Student: The target is an HTH MarR-type domain-containing protein from Bacillota: MDNSNLKFQGAEAISMFCRLNINAKRNLPVRPGEMGLLILIVKNENHITPVMAADFFKVSKPMIATMVKSLLKQGYIKKIPSKEDKRSFIISPEEKAVELVNSTYAEYIRLIELLLKGMGEKKYIKFINLMEEANEILMEGKN

The starting design is a 69-residue minibinder: SSSSSNEIVKSMLSEMQKQLYERIIEIAKNSNLSKEEIKKLIEEVEDFIMYNGALLLLVLSERKKKKKK

Folding the sequences together gives this model.
């Protein structure tokens, strides 16, 4: 049994798993980062400014500004003047953004349910435990 | 409710961003990528991290709702 063959099999399996999850996101009507911004806005009850979003995601303010411009154009959000800082605005979601966030969560959970049903509870639990062990190994290796 | 989940996700995003930028700098040093190509790579990876970080926020928020009931 060749360790090189096992390494290639592992690389192929991990690559395919990642690709299948990315392909599930191909039908998003917005860019992945824009979807992330919408989730933050919806889950924080309309209290998010561009500065707060940039801080939360650790990305530049120009990047957030570009996403806000795109989402405004597509009708997912609106700007509400901030009472606390007149130079800023609150990013407020339109109903279609709330609906998109809810359906995105439902699709994510549906994928988890597919794995649970397909593998069965015993195999699924073993799979998750091995994934957690792998994550710990990879996290320790980076430190 | 959402404050605790926000802090967990922010902490994980901060760690991921730090390691990501270190890898991008390493790649840039070892290749002939243009400034524009490096900028595009950073934006694509930040897109990915933002979406996956936000998905974790969704999961944590929904778990917290279930515990309350």
């Amino acid at each position: 049994m060749d360790n090189s063959n096992l390494k290639f099999q592992g690389a192929e399996a991990i690559s395919m798993f990642c690709r299948l999850n990315i392909n599930a996101k191909r039908n998003l009507p917005v860019r992945p980062g824009e979807m992330g911004l919408l989730i933050l806005i919806v889950k924080n009850e309309n209290h998010i400014t561009p500065v707060m979003a940039a801080d939360f995601f650790k990305v530049s303010k120009p990047m957030i500004a570009t996403m806000v411009k795109s989402l405004l154009k597509q009708g997912y959000i609106k700007k509400i003047p901030s009472k606390e800082d007149k130079r800023s605005f609150i990013i407020s979601p339109e109903e279609k953004a709330v609906e998109l966030v809810n359906s995105t969560y439902a699709e994510y959970i549906r994928l988890i349910e597919l794995l649970l049903k397909g593998m069965g509870e015993k195999k699924y639990i073993k799979f998750i435990n091995l994934m957690e062990e792998a994550n710990e190994i990879l996290m320790e290796g980076k430190n | 409710s959402s404050s605790s989940s926000n802090e967990i996700v922010k902490s994980m995003l901060s760690e991921m961003q730090k390691q990501l930028y270190e890898r991008i700098i390493e790649i840039a040093k070892n290749s002939n990528l243009s400034k524009e190509e490096i900028k595009k790579l950073i934006e694509e990876v930040e897109d990915f991290i933002m979406y996956n970080g936000a998905l974790l926020l969704l999961v944590l928020s929904e778990r917290k709702k279930k515990k309350k009931k």

How does it sit?

Tutor: Structures and binding outcomes here are all computed predictions, not laboratory measurements. The binder's second helix lays Met50, Tyr51, Ala54 and Leu58 along a largely nonpolar target surface, with Asp47 and Glu62 forming salt bridges to the target's Arg31 and Lys43. Its first helix covers the target's Phe56 and Phe57.

Student: The binder's Ser2 has no steady target contact. After S2D, does it bind more or less avidly?

Tutor: Apparently neither; predicted binding is unchanged. Asp2 finds no partner either, and although the binder's Ser61 now meets the target's Lys43, we keep the starting design.

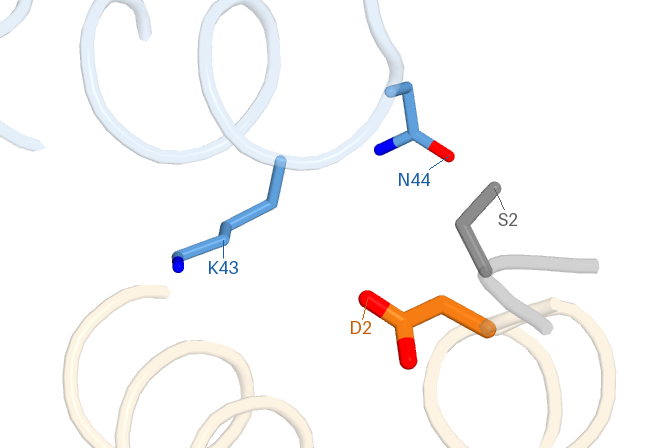
S2D near the target's Lys43 and Asn44, with the old side chain gray, the new one orange and target residues blue. Only one of the repeated predictions is pictured each time, with dashes for its possible hydrogen bonds; the text follows the consensus of the predictions, so the two can differ.

Student: Leu13 packs against the target's Phe56 and Phe57. Is the binder improved by L13I?

Tutor: It appears so in the model. Ile13 keeps both rings and adds the target's Lys58, so its branched shape may fit this patch better. This becomes the working design.

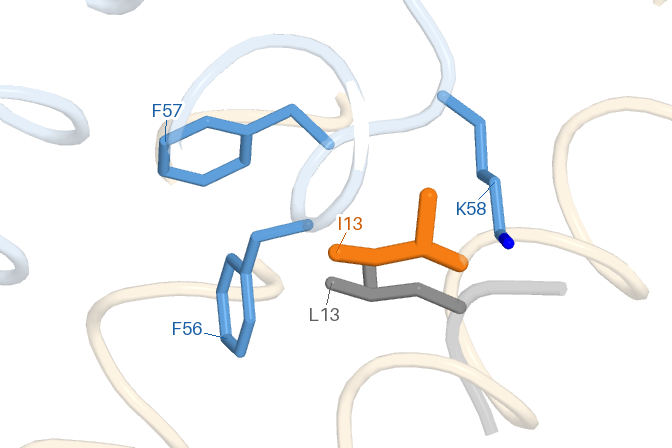
L13I with the target's Phe56, Phe57 and Lys58.

Student: The binder's Glu15 makes no lasting contact. Does the E15D variant bind less well than the working design?

Tutor: No, just as well, by prediction. Asp15 keeps the charge and also stays clear of the target. Glu15 remains.

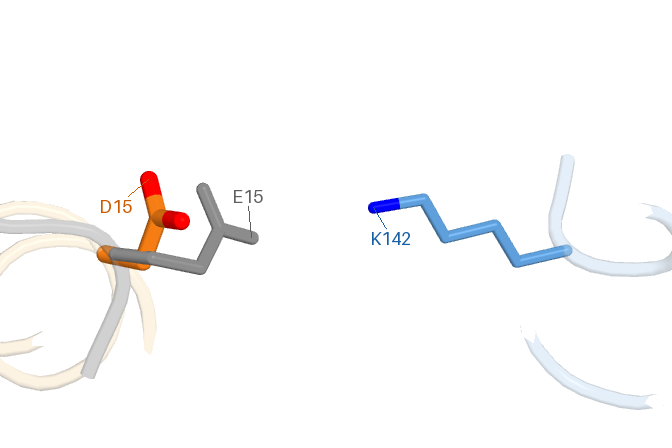
E15D with the target's Lys142.

Student: Met50 rests on the target's Gly33, Phe57, Val59 and Met67. Would the M50F variant outcompete the working design?

Tutor: No, it is predicted to lose badly. Phe50 touches the same residues, but the binder's Ala54 loses the target's Phe57. A rigid ring probably cannot settle where flexible methionine does, and disturbs the packing nearby.

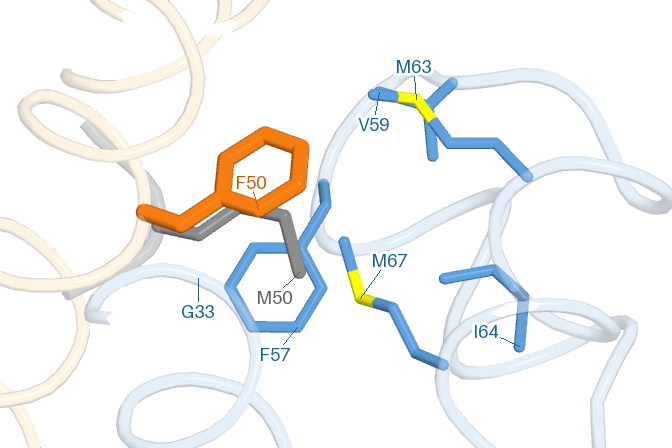
M50F among the target's Gly33, Phe57, Val59 and Met67.

Student: Ile13 covers the target's Phe56, Phe57 and Lys58, and Tyr51 its Leu28, Pro32 and Met35. After I13L with Y51A, is binding more or less avid?

Tutor: Far less, the model suggests, and it cannot place the binder reliably. The changes came together, but the starting design held its pose with Leu13, so losing the tyrosine's broad surface plausibly contributes.

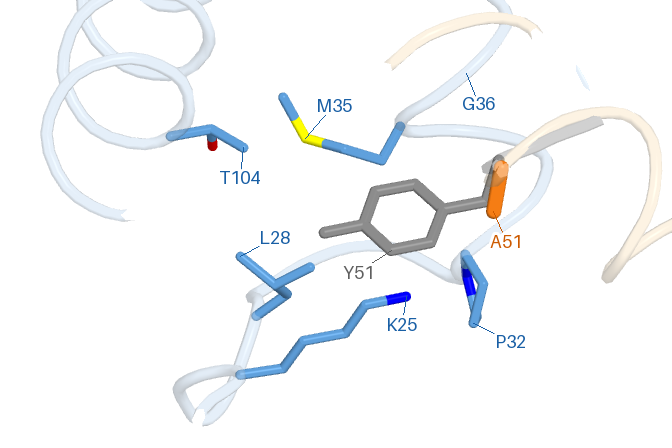
Y51A with the target's Leu28, Pro32 and Met35.

Student: Ala54 sits against the target's Gly36, Ile39 and Phe57, and Leu58 against its Ile39, Lys43, Val101 and Tyr105. Do A54L and L58E improve the binder?

Tutor: It appears not; predicted binding worsens greatly, leaving no trustworthy arrangement. Leucine may crowd the close approach to Gly36, and glutamate may bring charge into a mostly oily patch. Either could be responsible.

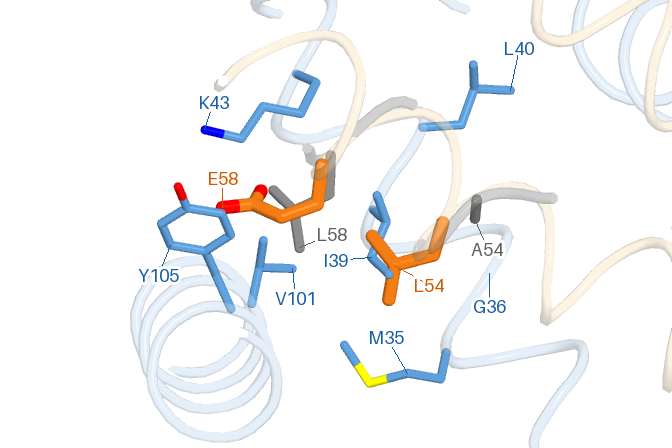
A54L and L58E, laid onto the earlier design's pose, with the target's Gly36, Ile39, Lys43 and Tyr105.

Student: Back to Tyr51, on the target's Leu28, Pro32 and Met35. Does the Y51V variant bind less well?

Tutor: Yes, less well in the model. Val51 keeps Pro32 and Met35 but misses Leu28. The binder's Leu55 gains the target's Ile39, while its Leu57 loses Leu40. Valine seems too short for this surface, as alanine would be, so Tyr51 stays.

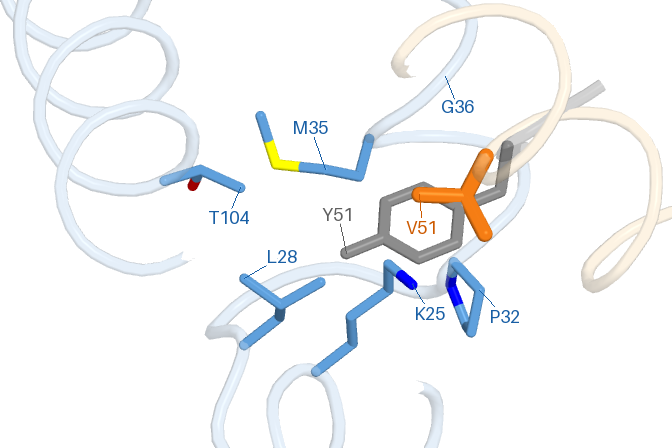
Y51V with the target's Leu28, Pro32 and Met35.

Student: Asn6 lies against the target's Phe56. Would the N6D variant outcompete the working design?

Tutor: Plausibly not; their predictions are evenly matched. The similarly sized Asp6 still touches Phe56, and gains and losses along the binder's second helix seem to cancel. We keep Asn6.

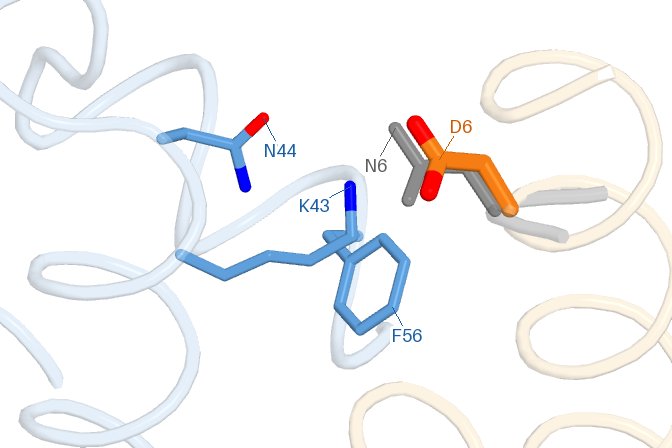
N6D with the target's Lys43, Asn44 and Phe56.

Student: Asp47 forms a salt bridge with the target's Arg31 and a hydrogen bond to its Gly33 backbone. After D47E, is binding more or less avid?

Tutor: More avid, the prediction says. Glu47 preserves both bonds and also packs against Arg31, Gly33 and the target's Met67. The extra methylene probably adds contact while keeping the carboxylate within reach of its partners. D47E is carried forward.

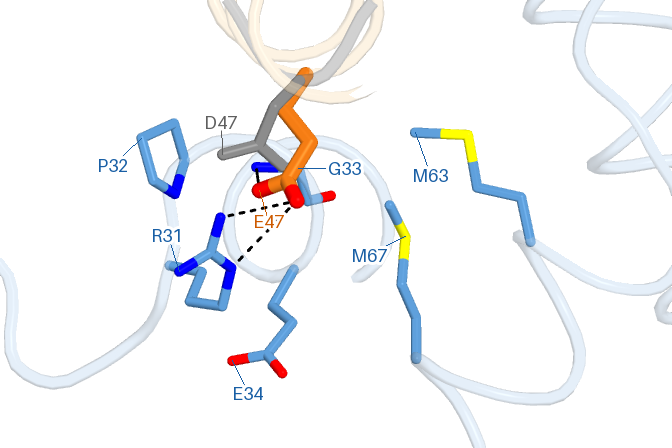
D47E with the target's Arg31, Gly33 and Met67.

Student: Ser61 grazes the target's Lys43, while Glu62 pairs with that lysine and rests on its Tyr105. Is the binder improved by S61V and E62I?

Tutor: It appears not; modelled binding worsens. Val61 still only grazes Lys43, and Ile62 keeps Tyr105 but cannot form the salt bridge. Depriving the lysine of a polar partner may be the cost, though the valine's effect is not separated.

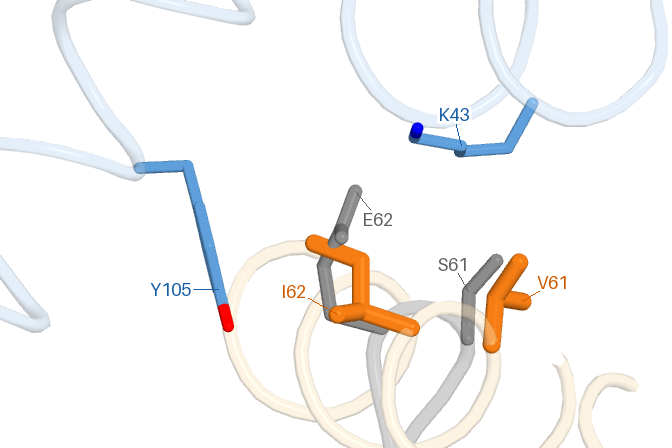
S61V and E62I with the target's Lys43 and Tyr105.

Student: Glu43 of the binder brushes the target's Met63, and its Lys65 lies near the like-charged target Lys43. Does the variant with E43D and K65P bind less well?

Tutor: No, it is expected to do just as well. Asp43 still brushes Met63, and Pro65 has no steady contact. The repulsion goes without evident gain, and proline is perhaps tolerated because the helix is nearly finished. Neither change is kept.

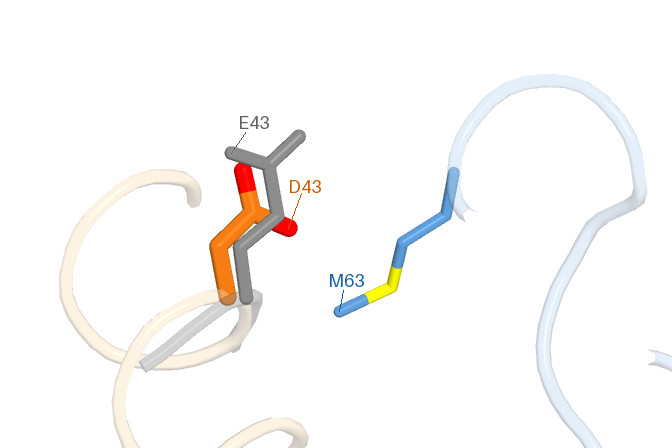
E43D with the target's Met63.

Student: Leu55 lightly touches the target's Ile39 and Thr104. Would the L55V variant outcompete the working design?

Tutor: Plausibly not; the model has them level. Val55 meets the target's Tyr108 instead, apparently trading one modest contact for another. Leu55 stays.

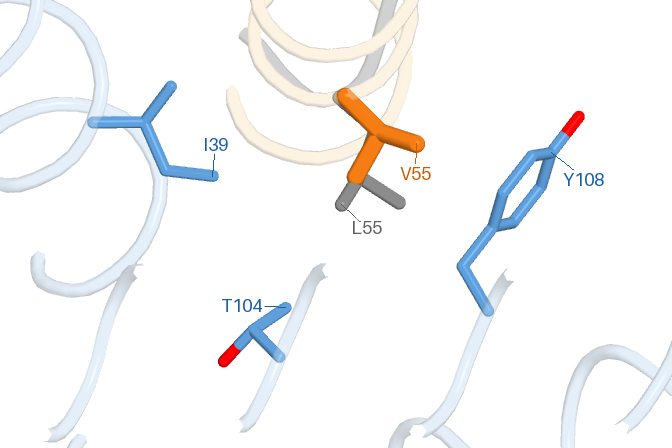
L55V with the target's Ile39, Thr104 and Tyr108.

Student: Glu62 again, with its salt bridge to the target's Lys43 and its contact with Tyr105. After E62N, is binding more or less avid?

Tutor: Neither, by prediction, so Glu62 stays. Asn62 hydrogen-bonds to Lys43 and still touches Tyr105. Taken with the isoleucine variant, this suggests a polar partner suffices, even without a charge.

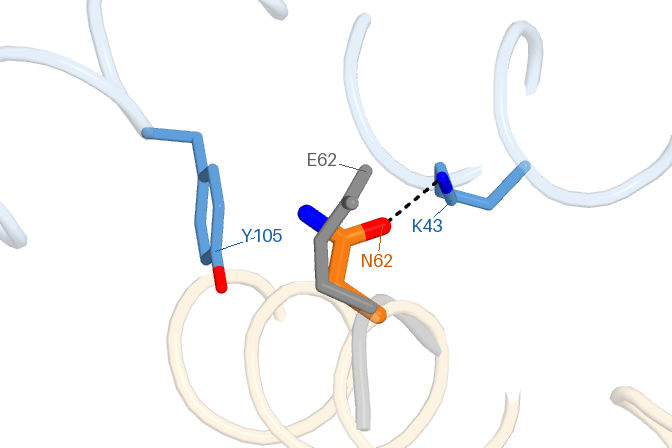
E62N with the target's Lys43 and Tyr105.

Student: Ala54 nestles against the target's Gly36, Ile39 and Phe57, and the binder's Val59 against Tyr108. Do A54Q and V59A improve things?

Tutor: It appears not; predicted binding falls sharply, and the pose becomes uncertain. Both variants that enlarge position 54 fare badly, which suggests there is little room. Each carries a second change, though, and trimming Val59 could also hurt.

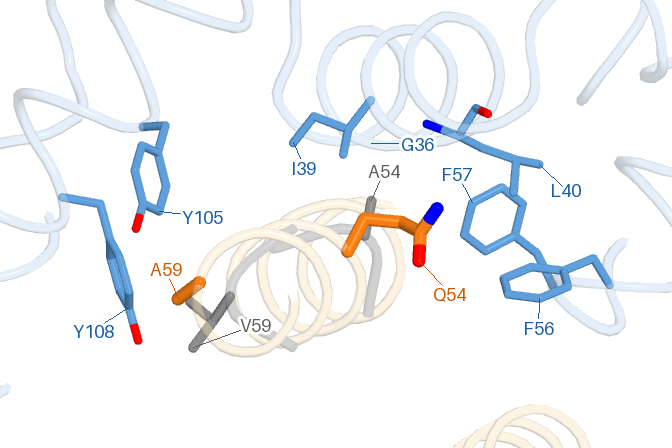
A54Q and V59A with the target's Gly36, Ile39, Phe57 and Tyr108.

Student: Glu15 has no steady contact, and Asn52 only skims the target's Lys25. Does the variant with E15K and N52Q bind less well?

Tutor: No, it is predicted to bind better, and both changes join the working design. The contacts do not explain why. Neither new residue steadily touches the target, and the binder's Glu46 and Glu47 lose packing against the target's Met63 and Arg31, respectively.

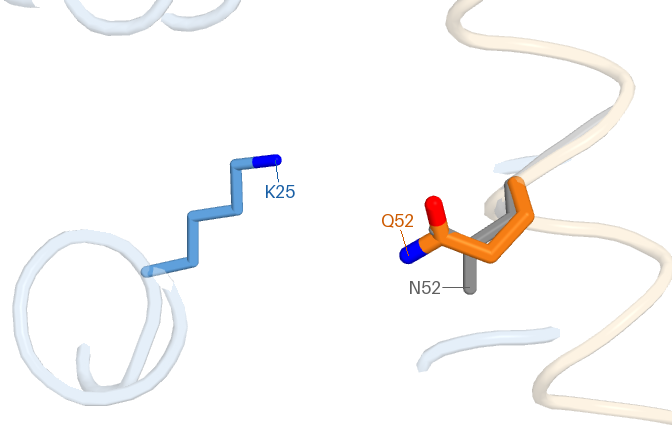
N52Q with the target's Lys25.

Student: Gln19 touches the target's Lys142, and Leu57 its Leu40 and Phe56. Would the variant with Q19I and L57K outcompete the working design?

Tutor: Yes, the model suggests it would, so both are kept. Ile19 meets the target's Met139, a natural nonpolar pairing. Lys57 retains Leu40 and Phe56, adds the target's Lys43 and Asn44, and hydrogen-bonds to Asn44. Its carbon chain probably stands in for leucine while its tip reaches a polar partner, but neither change can take the credit alone.

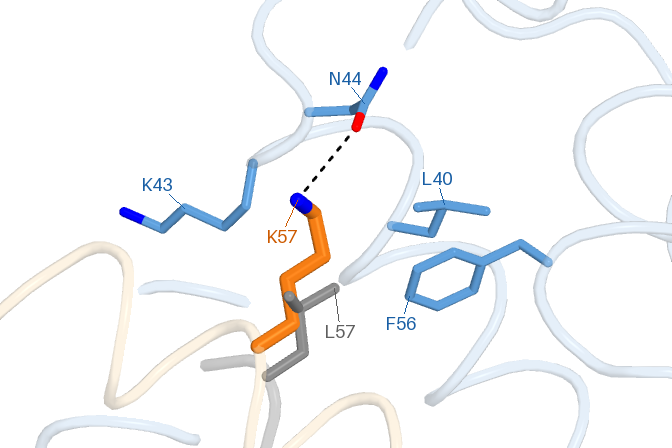
L57K with the target's Leu40, Lys43, Asn44 and Phe56.

Student: Which design is best overall?

Tutor: The one carrying L13I, E15K, Q19I, D47E, N52Q and L57K. It is predicted to bind far better than the start, with a confidently modelled interface.

Its sequence is: SSSSSNEIVKSMISKMQKILYERIIEIAKNSNLSKEEIKKLIEEVEEFIMYQGALLKLVLSERKKKKKK

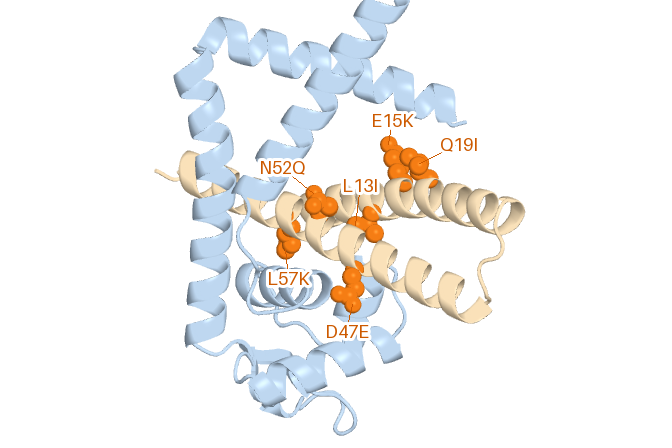
The whole final complex, with the target pale blue, the binder pale orange and side chains that differ from the start as orange spheres.

Student: What does this target want from a binder?

Tutor: The predictions favor a closely fitted nonpolar core on the binder's second helix: flexible methionine at 50, a large ring at 51 and, on evidence from paired changes, a small residue at 54 and a hydrophobic one at 58. On the first helix, they prefer isoleucine to leucine at 13, over the target's two phenylalanines.

Around that core, they favor glutamate at 47 for the target's Arg31, and probably a polar residue at 62 for its Lys43. Ile19 with Lys57, and Lys15 with Gln52, are supported only as pairs.

They argue against phenylalanine at 50 and shrinking 51 and, less certainly, against bulk at 54, an acid at 58 or a nonpolar residue at 62. Conservative swaps at the fringes, such as at 2, 6 and 55, make little predicted difference.